# A nanobody against the helical face of a restriction endonuclease

The surface that this nanobody covers on its target, a restriction endonuclease from Actinomycetes, consists mainly of helices and their adjoining loops. It mixes nonpolar side chains with polar and charged ones.

Target sequence (possibly one domain of the enzyme): MRPNTHTVLYDPHGYFGAELPLDRVPYERLITAVLSWTDPATLPPHDYEQIALQLTGHARAVATDVRHHTDLLDDKSGPRALAEIILAEAQRRLDASHKGTLACVQNRARLVRALYERLDRLQPAPGDRTA

Starting nanobody sequence: QVQLVETGGGLVQAGGSLRLSCAASGRPSDIITMAWFRQAPGTEREFVALIFENILTLYADSVKGRFVISRDNDKNMAYLQMNSLKSEDTAIYYCGASSNDVLGGLTEESGMDYWGQGTQVTVSS

This is the structural model for those sequences.
């Protein structure tokens, strides 16, 4: 058990029924758009780099929320085991350098989507964010 | 219906700055993307910049580093700050908006659902 995380992890903002990441709807719209593209020439590489940067930053925020909820689960539960696998894969992908390609952007978009699916399975339905 | 009205155009010397504004009215809460396009005489309308929601900005290569798009959703406004203006920036600047939540074609004229009437920007040497 990590020392002092209890006092800091009393987390006045996140663990106790706090809302999901504030920008979820805009990012879901971005993900939907990106995954609809089939032609790499839709945008130039530097635009794909900007989109990849946005998706990477958001993925890290969602992964943090997933980690917080995962830490509340019983160490031996199936949901915890699956969340740990997803988080480990997310960390590996997010630590890799990104490229200005449609493929990289779409891989990032799928990663964000996977993290949200885990987050949703660890909490009440998204419409239940009120206290 | 959404109506878009541009302001802020005018005459400026090369190297100068202008700030364009675009006010959205009608049903502006349905707008997902706001954009600026421009058209010089004898050319097709070309993409300048867009802002998707409040999270993503994209720019044409010709203006990158010189122009900044921003958005105020509470006031239903989009802005284009134009710095280091060049004579080739002379054009009619159009505000565009889309309620489509798919980004396909967003840098093309056909990707916009609504257009303003345009504002003239003239850059003299």

All structures and changes in binding described here are computed predictions, unconfirmed by measurement. Residues are numbered sequentially along each chain, without an antibody numbering scheme.

In the starting model, the binder's CDR2 loop lies across target P26, Y27, R29, L30, L43, D47, I51 and Q54. CDR1 reaches target R29, CDR3 meets R29, W37 and L43, and the framework touches H46. Each step mutates the binder and compares it with the reference, the best design so far.

## CDR2 and CDR3 along the helices

Step 1. If L56F were made in CDR2, binding would probably be severely compromised. Binder L56 packs against target I51, whereas the phenylalanine variant cannot be placed on the target with confidence. Both side chains are hydrophobic, so shape is the likely problem: a rigid ring may not fit where a branched leucine does. Leucine stays.

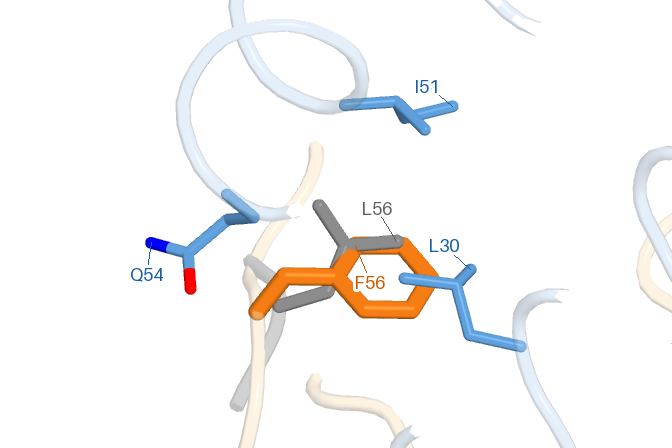
Binder L56F, overlaid on the earlier pose near target L30, I51 and Q54, with the old side chain gray, the new one orange and target residues blue. Dashes in these pictures mark polar contacts in a single prediction; the description keeps to bonds found in a majority of the models.

Step 2. If V102L is made in CDR3, binding is likely to be better. Binder V102 only grazes target S36, while leucine makes light contact with target A33 and W37. Its extra carbon plausibly extends its reach to these nonpolar neighbours, although the contacts are slim evidence for the cause. The V102L design becomes the reference.

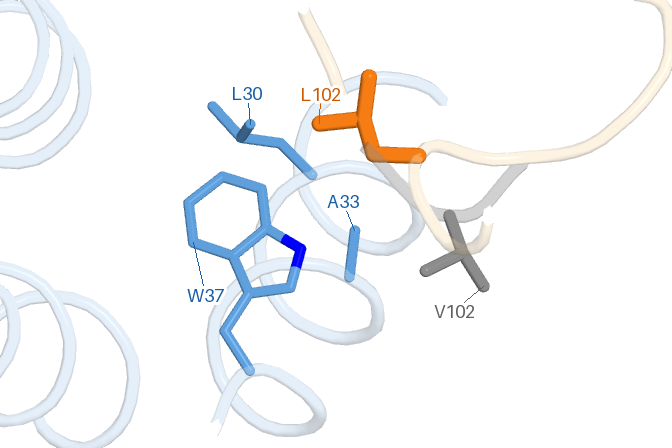
Binder V102L near target L30, A33 and W37, with the old binder overlaid on the new pose.

Step 3. The predicted outcome of L102D is a large loss of binding. Leucine at this CDR3 position brushes target A33 and W37, and with aspartate no reliable complex emerges. A carboxylate is costly to strip of water, and these neighbours offer no positive charge in return, which may explain the loss. The reference keeps L102.

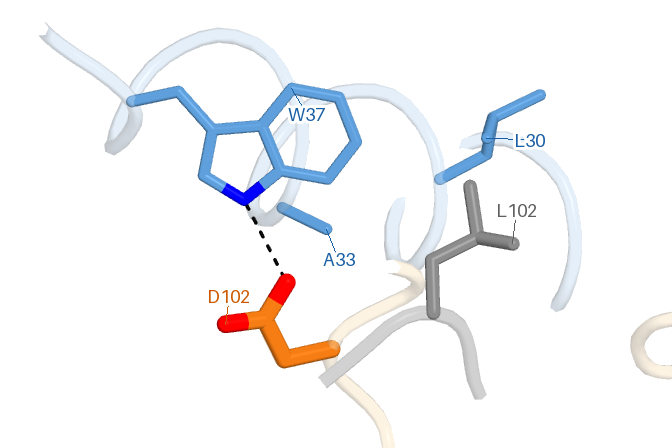
Binder L102D beside target L30, A33 and W37.

Step 4. The variant with I51Y in CDR2 and L106R in CDR3, modelled with the target, is seemingly a far weaker binder. Binder I51 has no stable contact with the target, binder L106 rests on target W37, and the double mutant finds no convincing binding position. Tyrosine could disturb the nanobody's own packing, or arginine could suit the tryptophan patch poorly. The two effects cannot be separated, and neither mutation is kept.

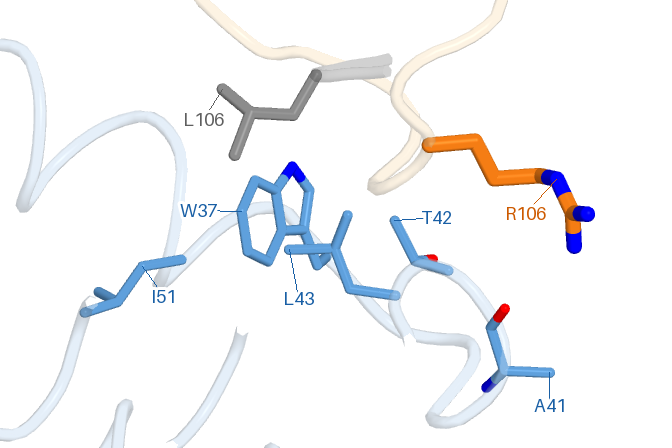
Binder L106R, overlaid on the earlier pose near target W37, A41, T42, L43 and I51.

Step 5. Here is the prediction for L56F, now on the reference carrying L102: binding is sharply down. Once more, binder L56 sits against target I51, and the phenylalanine version has no trustworthy placement. The same result in both backgrounds strengthens the inference that this site has little room for a ring. L56 is retained.

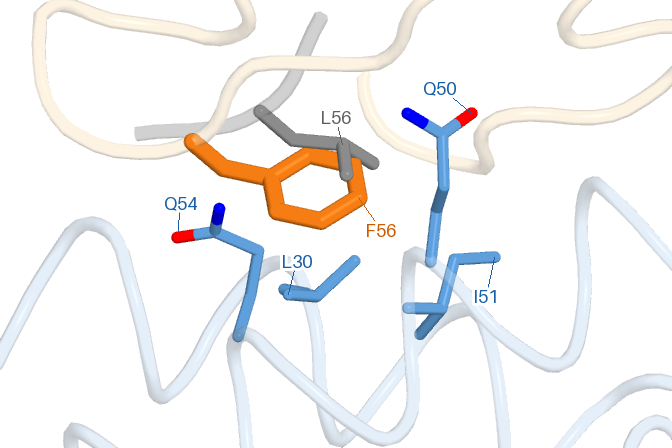
Binder L56F among target L30, Q50, I51 and Q54.

## CDR3 beside the target loop

Step 6. If T107N were made, binding would probably be much the same. Binder T107 lightly touches target L43 and D47, and asparagine grazes only L43. Exchanging one small polar side chain for another seems to matter little when neither engages the surface firmly. The reference is unchanged.

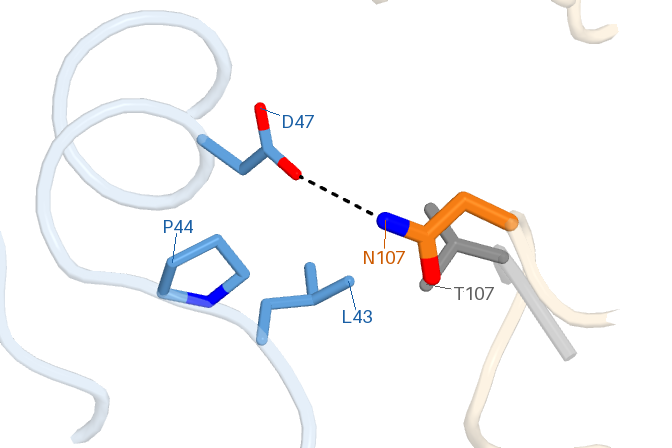
Binder T107N near target L43, P44 and D47.

Step 7. If G104Q and T107H are made together, binding is likely to improve. Binder G104 has no lasting target contact, whereas glutamine just reaches target W37. At binder position 107, the light touch of threonine gives way to a histidine packed against target L43.

The imidazole ring offers a broader face than threonine or asparagine, and replacing glycine may also stiffen the loop. Neither mutation is tested alone, so the predicted gain belongs to the pair. Both enter the reference.

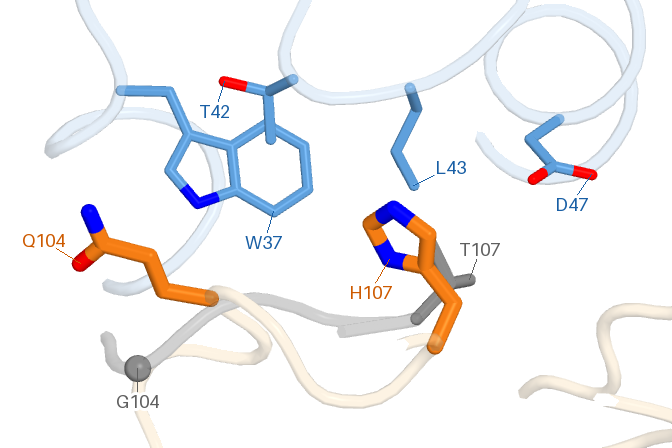
Binder G104Q and T107H with target W37, T42, L43 and D47.

## CDR1 and CDR2 around target P26 and R29

Step 8. The expected outcome of N54Y in CDR2 is no real change in binding. Binder N54 skims target P26, while tyrosine packs against that proline and forms a hydrogen bond with target D23. These additions look attractive, but a hydrogen bond near solvent may merely replace one made with water. More contacts need not make a better design, and N54 stays.

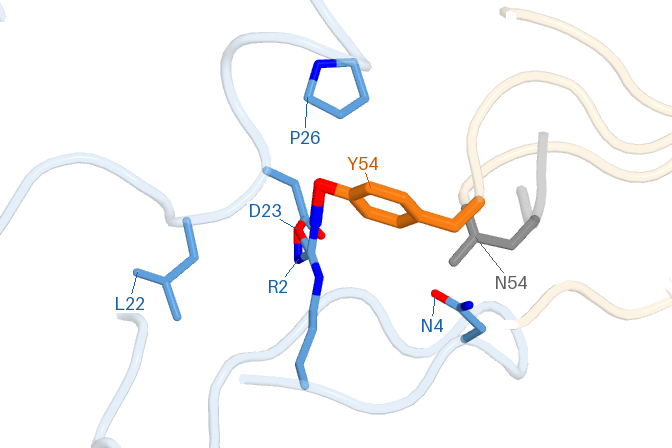
Binder N54Y near target D23 and P26, with R2, N4 and L22 also drawn.

Step 9. Modelled in complex, the variant with I55Y in CDR2 and L103F in CDR3 appears to be a weaker binder. Binder I55 lies against target P26, Y27 and L30 and makes a backbone hydrogen bond with target Q54. The variant binds in a different pose, where tyrosine keeps P26 and L30 and meets R29 and A33, but loses Y27 and the bond to Q54. Binder residue 103 packs on target W37 as either leucine or phenylalanine.

The added bulk may displace the nanobody from a better fit, though either ring could be responsible. Both mutations are dropped.

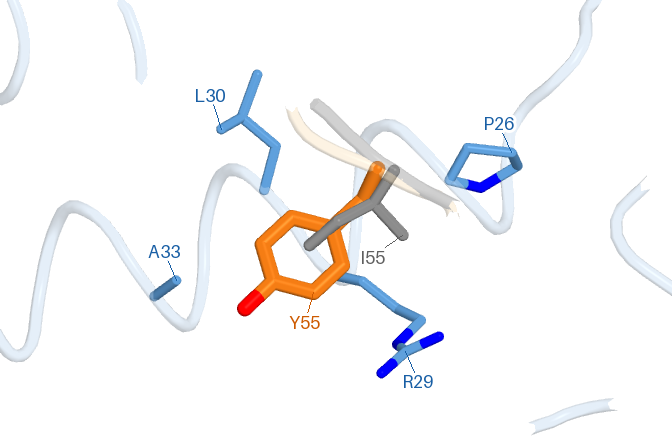
Binder I55Y with target P26, R29, L30 and A33, the old binder overlaid on the new pose.

Step 10. For I32L in CDR1, the prediction is that binding is up. In the reference, binder I32 only just touches target R29, whereas leucine packs against it. Elsewhere, binder L56 gains contact with target Q50, and binder H107 with target P44.

Leucine is the same size as isoleucine but branches farther from the backbone. That shape may fit better along the arginine's hydrocarbon stem and let the whole interface settle. L32 joins the reference.

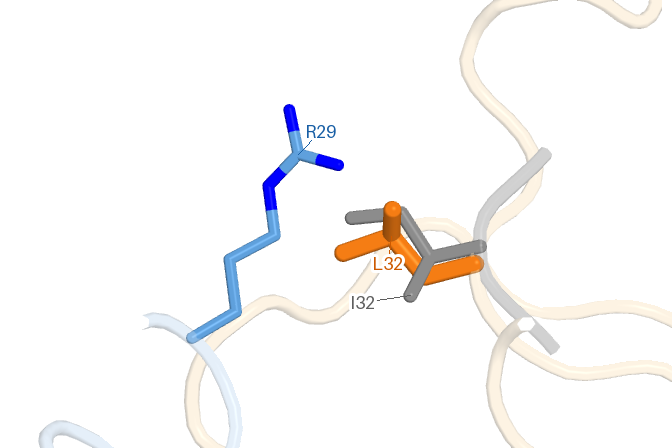
Binder I32L beside target R29.

Step 11. If E53A were made in CDR2, binding would probably be greatly weakened. Binder E53 packs on target P26 and forms a salt bridge with target R29. Alanine preserves the proline contact but cannot pair with the arginine.

Farther away, binder L56 loses target Q50, binder K64 replaces D61 as the hydrogen-bond partner of target H46, and binder Q104 gains contact with target T42. The new contacts evidently do not compensate, and the missing charge pair is the most direct explanation. E53 is kept.

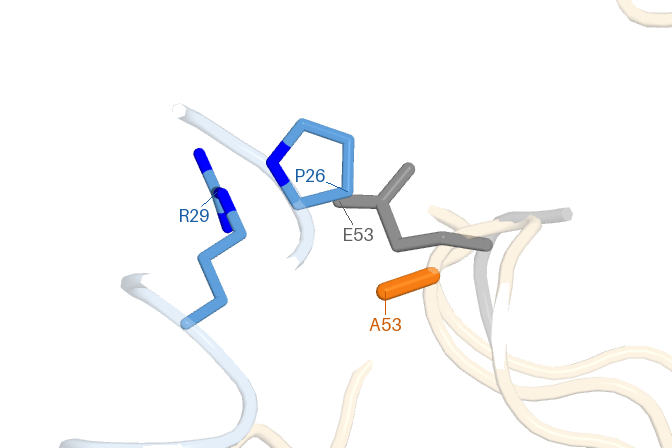
Binder E53A with target P26 and R29.

## CDR3 and the periphery

Step 12. If L106V and S110G are made in CDR3, binding is likely to be poorer. By this stage binder L106 no longer holds a stable target contact, and neither do S110 or the two replacements. Binder L56 loses its packing on target Q50, but the local contacts do not explain the result. One or both residues may support the loop's shape. The reference stays as it is.

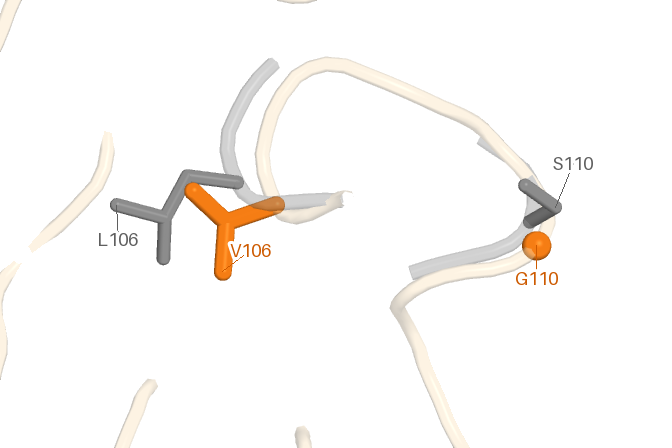
Binder L106V and S110G, with no target residue close enough to draw.

Step 13. The computed outcome of L102D on the current reference is a loss of binding, milder than in step 3. Binder L102 now makes a backbone hydrogen bond with target W37. Aspartate preserves it, and binder Q104 gains packing on the same tryptophan. Because the bond survives, the penalty probably comes from putting a charge in place of a nonpolar side chain. L102 remains.

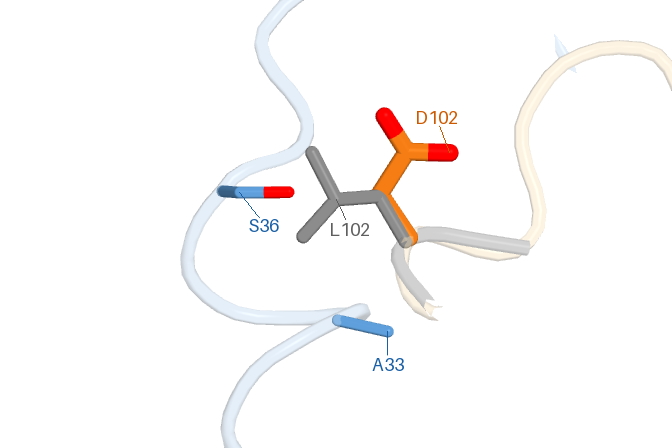
Binder L102D near target A33 and S36.

Step 14. In the model, the Y59F variant is seemingly no different as a binder. At this CDR2 position, tyrosine and phenylalanine both make only glancing contact with target H46 and D47. The hydroxyl group therefore appears to contribute little. The reference keeps Y59.

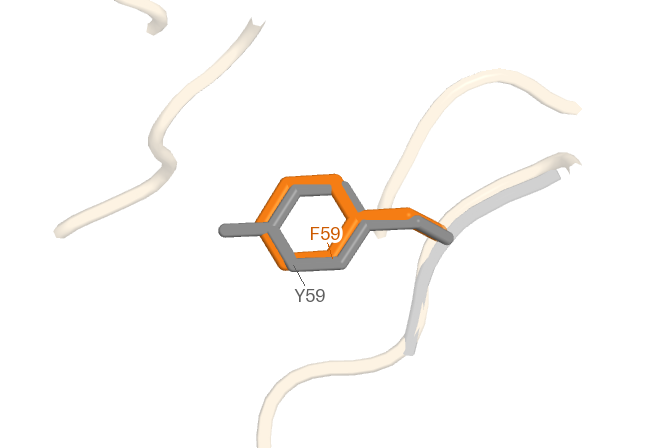
Binder Y59F, shown without target residues because none is close enough to draw.

Step 15. The prediction for L32I in CDR1 together with L102S in CDR3 is that binding is far down. Binder residue 32 packs on target R29 in both forms. Serine at 102 lacks the backbone hydrogen bond with target W37 and only brushes target A33. Binder H107 also loses target P44, while binder K64 gains packing on target H46.

The pair reverses the mutation of step 10 and removes the leucine introduced in step 2. Both changes may contribute, in unknown shares, and neither is adopted.

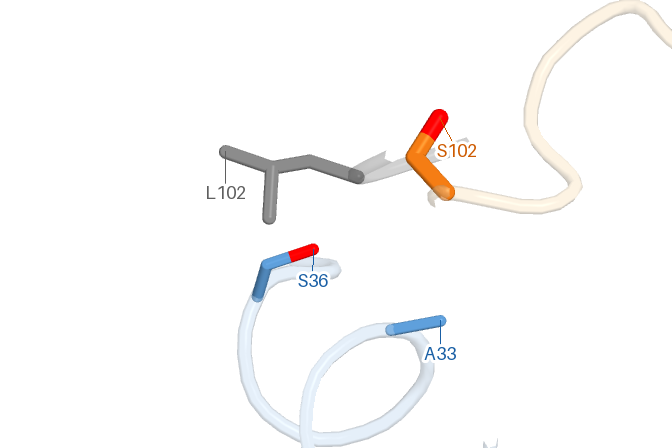
Binder L102S near target A33 and S36.

## What the target asks of a binder

The best design is the reference from step 10, carrying I32L, V102L, G104Q and T107H. It is predicted to bind far better than the starting nanobody, with a confidently modelled interface.

Final sequence: QVQLVETGGGLVQAGGSLRLSCAASGRPSDILTMAWFRQAPGTEREFVALIFENILTLYADSVKGRFVISRDNDKNMAYLQMNSLKSEDTAIYYCGASSNDLLQGLHEESGMDYWGQGTQVTVSS

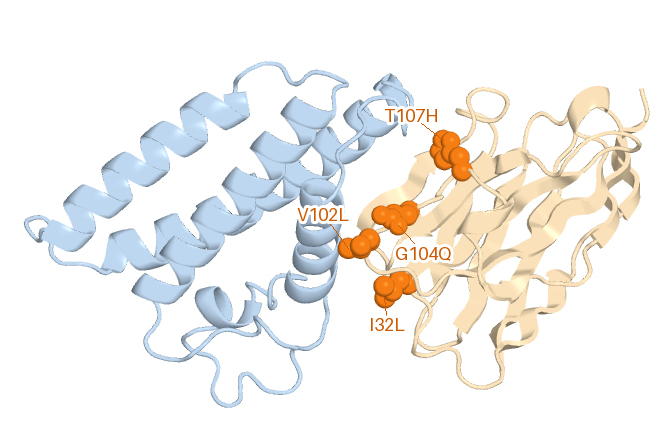
The whole final complex, with the target pale blue, the binder pale orange and the side chains that differ from the start as orange spheres.

Around target R29, the predictions favor an acidic partner, binder E53, with nonpolar support from L32 and F52. Along the neighbouring helical surface they favor branched aliphatic side chains. Binder I55 covers target P26, Y27 and L30 and makes a backbone hydrogen bond with Q54. Binder L56 meets target Q50 and I51, and binder L58 meets D47 and Q50.

At target A33 and W37, the models favor binder leucines at 102 and 103. Binder H107, introduced together with Q104, packs on target L43 and P44 and forms a hydrogen bond with D47. From the framework, binder D61 adds a hydrogen bond with target H46.

The predictions argue against phenylalanine at binder position 56, aspartate at 102 and removal of the carboxylate at 53. The pairs I51Y with L106R, I55Y with L103F, L106V with S110G, and L32I with L102S are also disfavored, without clear blame for either member. Binder positions 54 and 59 tolerate the mutations tried but gain nothing. Overall, this surface appears to reward a preserved salt bridge and closely fitted aliphatic side chains more than added bulk.